The site on this Streptomyces DUF5133 domain-containing protein posed a problem of mixed chemistry. Its largely helical surface set the nonpolar L12, V45 and L46 among threonines and the charged R11, D38 and R50, so a nanobody had to cover greasy patches while accommodating polar groups. All effects on binding described here, like the structures, came from prediction rather than experiment.

Target: MLLPDRNTVERLLRHYRTQEQSVLDGPCDLSVRRRFEDTAYTLCVLMGVRSTAEALVAAERYVATRASL

Starting nanobody: QVQLVESGGGLVQAGGSLKVSCAASGRTISNYTLAWFRQAPGKEREFVSGIRPGGSTLYADSVKGRFTISRDNTKNTVSLQMDSLKPEDTAVYYCAALKIDYDDDDDEILSLYWGQGTQVTVSS

Co-folded model of the target and the binder:
Amino acid sequence: MLLPDRNTVERLLRHYRTQEQSVLDGPCDLSVRRRFEDTAYTLCVLMGVRSTAEALVAAERYVATRASL
Amino acid sequence: QVQLVESGGGLVQAGGSLKVSCAASGRTISNYTLAWFRQAPGKEREFVSGIRPGGSTLYADSVKGRFTISRDNTKNTVSLQMDSLKPEDTAVYYCAALKIDYDDDDDEILSLYWGQGTQVTVSS
Repeated sequence: MLLPDRNTVERLLRHYRTQEQSVLDGPCDLSVRRRFEDTAYTLCVLMGVRSTAEALVAAERYVATRASL
Repeated sequence: QVQLVESGGGLVQAGGSLKVSCAASGRTISNYTLAWFRQAPGKEREFVSGIRPGGSTLYADSVKGRFTISRDNTKNTVSLQMDSLKPEDTAVYYCAALKIDYDDDDDEILSLYWGQGTQVTVSS
């Protein structure tokens, strides 16, 4: 089974955290909310898990399992 | 623009089987990762299964061994064969098409498209 690209997962995690902060910091338009949801669902697909909470745990483990070179 | 239309949902007894399909139009989806999500009443939408352009598959643990995802790039479709169905599989099933591209600065460009869903009801 092919594994997801580690750099892509790492960048998506950073996007998720930035987008989450933007949603939490106050009023945001629907396009920001849409991108946040799309990032979350993309992580679920890449990690093969049913929920965003599981996807974040799995993605963080995946990125941290071996430092890349 | 990609348009996705699900079909094949219905009512089935527990232990039964059902196949749902998703037809895409507007663009060929051969280079997209295709996925099924589902949402039961009062619950969050959850990932069920995915299939990459190269054919590798992913399954949520709750459906592993019972569900089989497949794609037919010539028909521009993705299908989900659901066997050994349980009442907890009752949900609206949504097809999704995902592509990740990169701009000149290596920033991700996500293209994520959704179908409108097909109802699957499993009676006990």

Numbering runs sequentially along each chain, not by an antibody scheme. In the starting model, the binder's framework residues F37, R45, F47 and W114 covered a target patch that included Y41, C44 and V45, while CDR3 reached toward T8, R11, D38 and T42. Each variant was built on the best design so far, the incumbent, and compared with it.

## Variant 1: L112R

The binder's L112, in CDR3, rested against the target's D38. Arginine there was computed to be strongly unfavorable, and the starting design stayed. No reliable binding pose emerged, so the possibility of pairing with the aspartate evidently did not make up for losing leucine.

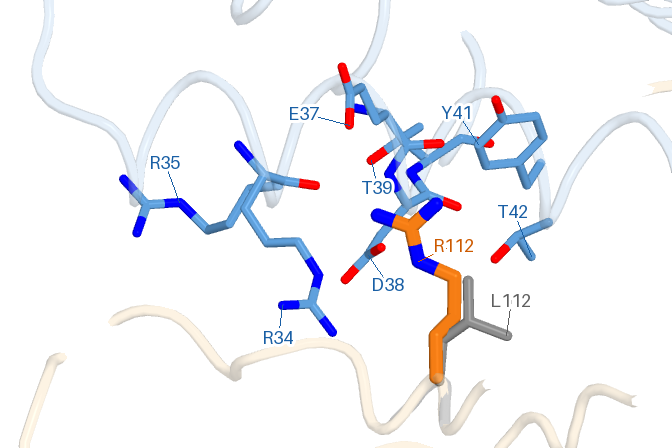
L112R near the target's D38, Y41 and T42, with the old side chain gray, the new one orange and target residues blue. Throughout, dashed lines are the polar contacts of just the one model drawn; some don't hold up in repeat predictions, and the text doesn't count them.

## Variant 2: D106I

D106, also in CDR3, made a backbone hydrogen bond to the target's R11. With isoleucine, computed binding hardly moved, and the substitution was not kept. I106 only grazed R11, the binder's Y102 lost its hydrogen bond to T8, and its E108 left R11. These interactions apparently contributed little.

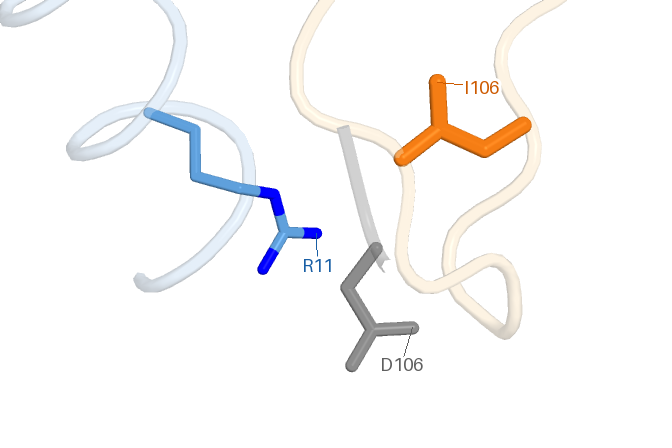
D106I beside the target's R11.

## Variant 3: R52I

In CDR2, R52 skimmed the target's L2, P4 and L46. Computed binding went up with isoleucine, and this variant became the incumbent. I52 settled against L2, as did the binder's L58. A compact hydrocarbon probably suited this nonpolar corner better than a long, charged side chain.

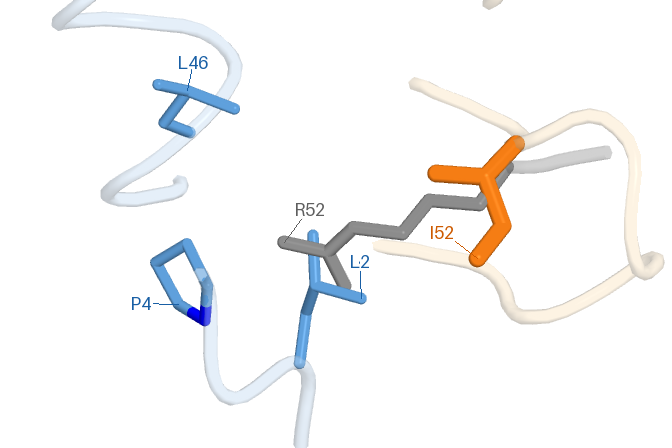
R52I with the target's L2, P4 and L46.

## Variant 4: L112H

Histidine next replaced the binder's L112, the leucine lying against the target's D38. It was expected to hurt badly and was discarded. Again the complex could not be placed with confidence, suggesting that a polar ring was no substitute for leucine's shape and greasiness.

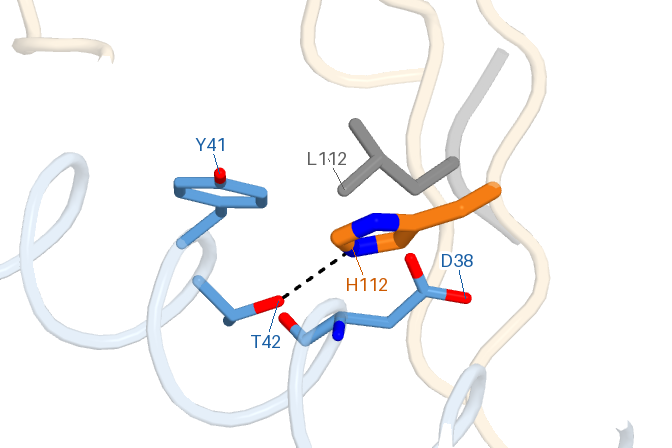
L112H near the target's D38, Y41 and T42.

## Variant 5: A35I

The binder's A35, in CDR1, made only glancing contact with the target's V45. Isoleucine sent computed binding sharply down and was rejected. Without a dependable pose the cause was uncertain, but there may have been room for little more than a methyl group.

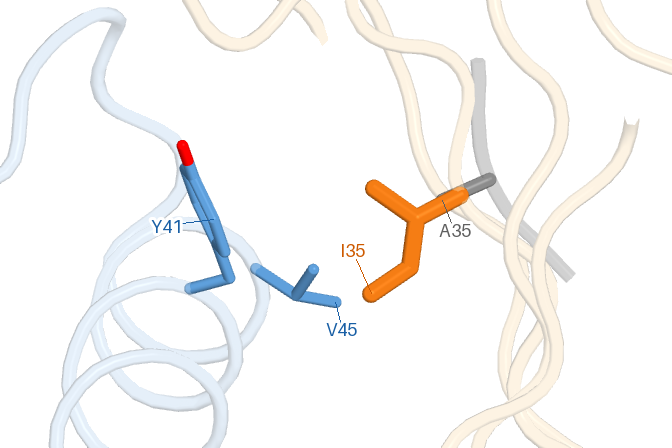
A35I near the target's Y41 and V45.

## Variant 6: L112E

This substitution put an acid in place of the binder's L112, next to the target's D38. Glutamate was computed to be highly unfavorable, leaving the incumbent in place, and gave no credible pose. Charge repulsion might have contributed, but arginine had fared badly too, making the loss of leucine the likelier common cause.

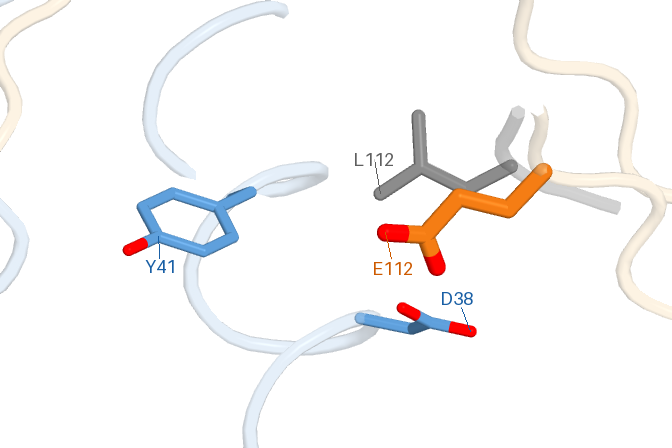
L112E near the target's D38 and Y41.

## Variant 7: L110K

L110, in CDR3, lay across the target's D38 and T42. Computed binding fell steeply with lysine, which was not retained. K110 found no lasting partner, and the binder also lost the contacts of F37 with C44, Y102 with T8 and E108 with R11. A flexible, charged side chain presumably preferred solvent to the surface leucine had covered.

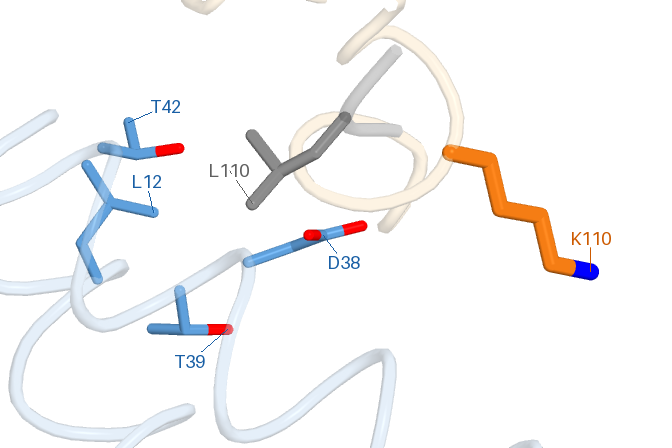
L110K with the target's L12, D38, T39 and T42.

## Variant 8: I100M

The binder's I100, in CDR3, leaned on the target's T8. Methionine was expected to hurt, so isoleucine stayed. M100 still reached T8, but the binder's L98 slipped off V45 and its Y102 lost the hydrogen bond to T8. The stiffer, branched isoleucine may have been better at holding the loop in place.

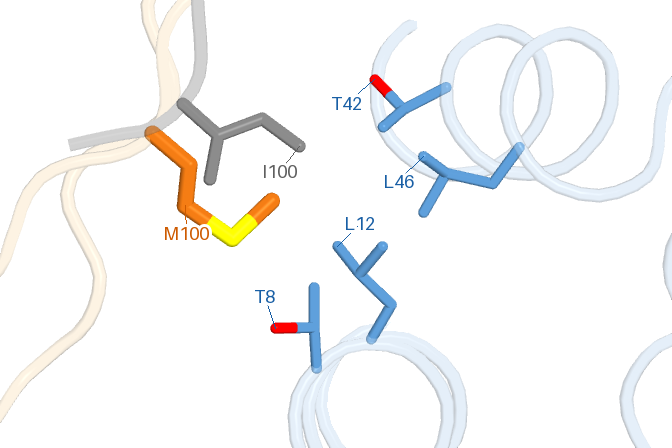
I100M with the target's T8, L12, T42 and L46.

## Variant 9: T33F

T33, in CDR1, just brushed the target's V45. With phenylalanine, computed binding went down and the incumbent stood. Yet F33 lay against both V45 and L46, and the binder's A60 gained contact with R50. The contacts did not explain the decline; covering more surface was not enough.

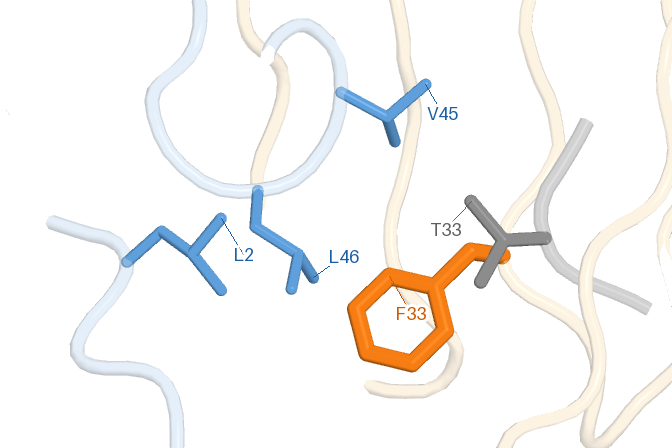
T33F with the target's L2, V45 and L46.

## Variant 10: L110Y

Tyrosine took the place of the binder's L110, which had touched the target's D38 and T42. The substitution was computed to be favorable and joined R52I in the incumbent. Y110 kept those partners, extended to L12 and T39, and hydrogen-bonded to the T39 side chain and the backbone of R35 and T39. The binder's I109 gained R11 and L12, and its L58 gained M1, although Y102 let go of T8 and E108 of R11. Tyrosine seemed to suit this mixed surface by offering a ring for packing and a hydroxyl for the polar groups.

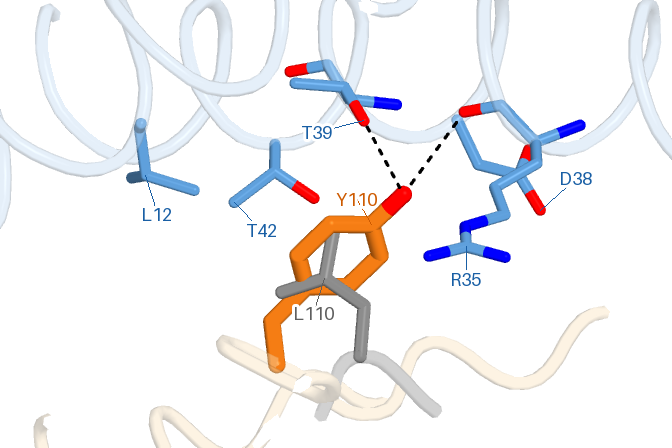
L110Y with the target's L12, R35, D38, T39 and T42.

## Variant 11: A35K

The binder's A35, at the edge of the target's V45, was now changed to lysine. This was expected to hurt severely and was dropped. As with isoleucine, no trustworthy pose was found. Since the two differ so much in polarity, excess size was the simplest shared explanation.

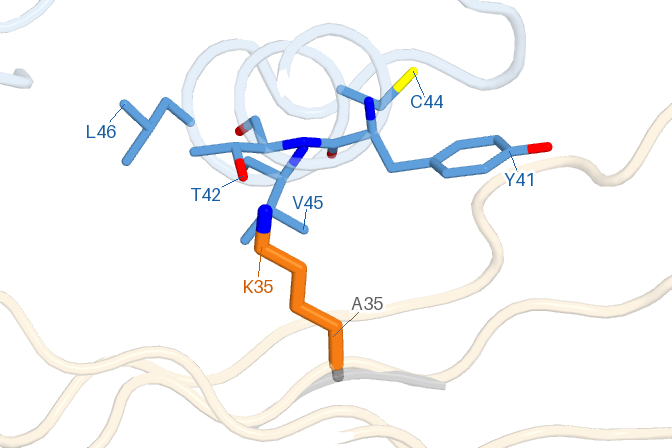
A35K near the target's Y41, C44, V45 and L46.

## Variant 12: L58I

L58, in CDR2, touched the target's M1, L2 and G48. Its isomer isoleucine was computed to be unfavorable and was not adopted. I58 held only G48. Elsewhere the binder's E108 formed a salt bridge with R11 and its L112 reached Y41, but L98 lost V45, I100 lost T8 and I109 lost R11. Isoleucine's shape may have shifted how the whole binder sat.

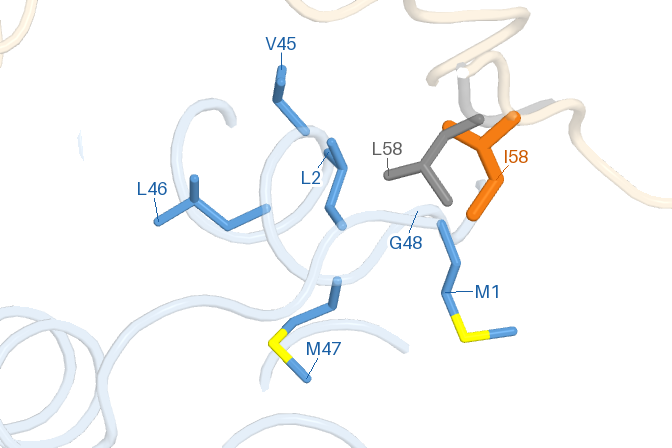
L58I with the target's M1, L2 and G48.

## Variant 13: L58T

Threonine then replaced the same binder leucine, which had spanned the target's M1, L2 and G48. Computed binding went up, and L58T was carried forward with R52I and L110Y. T58 touched only L2, while the binder's D103 gained a backbone hydrogen bond to R11. Threonine branches as isoleucine does, so its smaller size or its polarity probably made the difference.

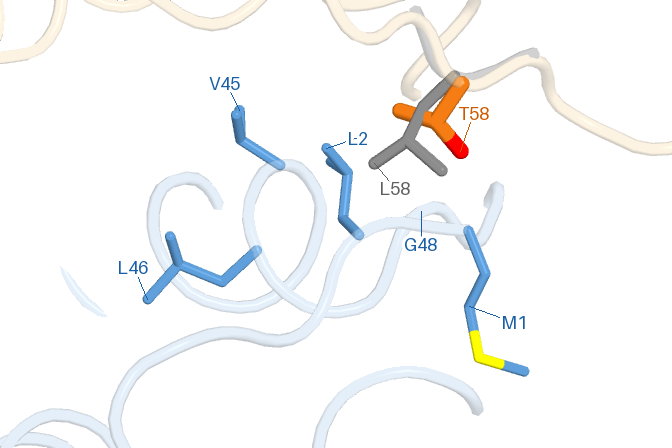
L58T with the target's M1, L2 and G48.

## Variant 14: L112N

Asparagine, close to leucine in size, was tried at the binder's L112, against the target's D38. Computed binding dropped heavily, and leucine remained. N112 did stay against D38, hydrogen-bonding to its backbone and to T42. However, the binder's L98 lost T42, I100 lost T8, and D101 lost a backbone hydrogen bond to R11. With every polar replacement faring so poorly, leucine's nonpolar bulk probably helped seat CDR3.

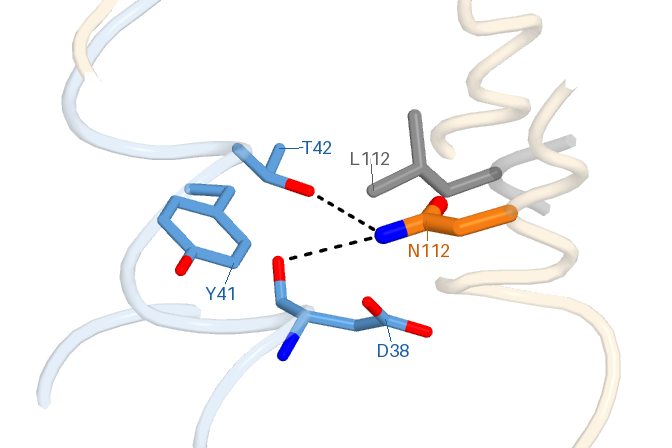
L112N with the target's D38, Y41 and T42.

## Variant 15: T58N

The binder's T58 sat against the target's L2. Asparagine left computed binding essentially unchanged, so threonine was kept. N58 traded the L2 contact for a hydrogen bond to the backbone of V45. The position appeared to accept small polar residues without requiring one particular partner.

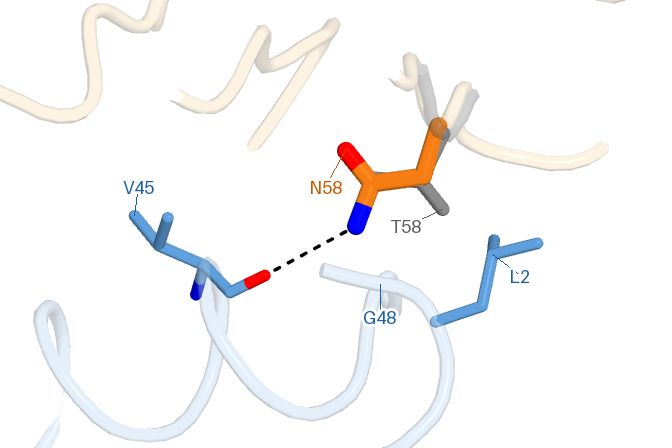
T58N with the target's L2, V45 and G48.

## Variant 16: Y110E

The binder's Y110 contacted the target's L12, R35, D38, T39 and T42, with hydrogen bonds to R35 and T39. Glutamate was expected to hurt and did not displace the incumbent. E110 made no persistent contact. The binder's I100 picked up L46 and I109 picked up T39, but L98 left V45, and D101 and D103 lost their backbone hydrogen bonds to R11. Taken with lysine, this suggested that the site wanted an uncharged side chain able to lie against it.

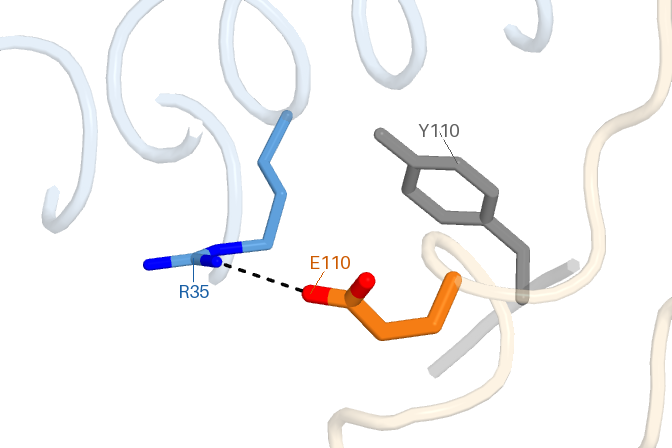
Y110E with the target's R35.

## Variant 17: D106S

By this stage the binder's D106 had no stable contact with the target. Serine was computed to be about neutral and was not kept. S106 came just within reach of R11, and the binder's D104 gained a hydrogen bond to the target's N7. As with isoleucine, the identity of this side chain seemed to matter little.

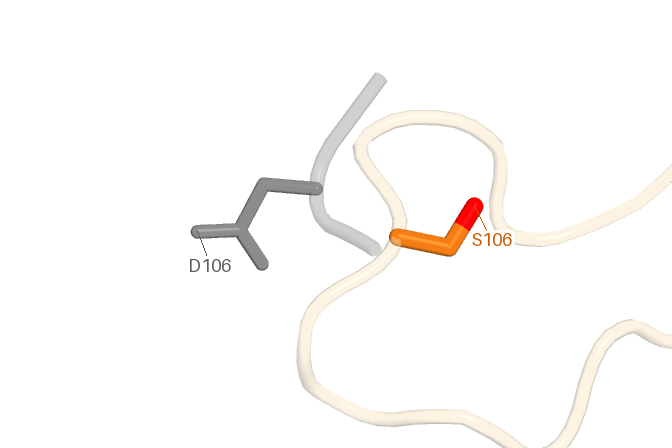
D106S, with no target residue close enough to be drawn.

## The final design

The best design was variant 13, carrying R52I/L58T/L110Y. Its computed binding was far above that of the starting nanobody, and its interface was predicted with confidence.

Final sequence: QVQLVESGGGLVQAGGSLKVSCAASGRTISNYTLAWFRQAPGKEREFVSGIIPGGSTTYADSVKGRFTISRDNTKNTVSLQMDSLKPEDTAVYYCAALKIDYDDDDDEIYSLYWGQGTQVTVSS

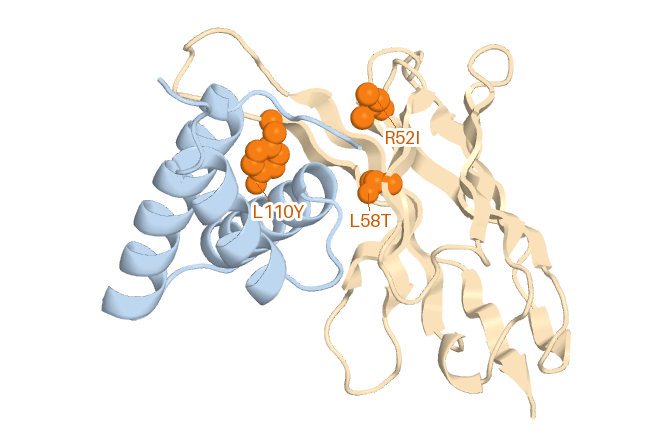
The whole final complex, with the target pale blue, the binder pale orange and the side chains that differ from the start as orange spheres.

## What this target wanted

The predictions favored a binder with an aromatic framework face: F37, F47 and W114 covered the target's Y41, C44 and V45, and F47 also made a backbone hydrogen bond with R50. These positions were never varied, so their importance was inferred from contacts alone.

In CDR3, the predictions favored tyrosine at 110, combining packing with hydrogen bonds to the target's R35 and T39, along with leucine at 112 and isoleucine over methionine at 100. The binder's L98 and I109 supplied further packing, and the target's R11 was held by backbone hydrogen bonds from D101 and D103, while position 106 tolerated varied chemistry. In CDR2, the preference was for nonpolar isoleucine at 52, against the target's L2, and a small polar residue, threonine or asparagine, at 58.

The changes predicted to be worth avoiding were polar or charged residues at binder position 112, either charge at 110, bulky replacements for A35, phenylalanine at 33 and isoleucine at 58. Although the site displayed several charges, no substitution that introduced one was computed to be favorable.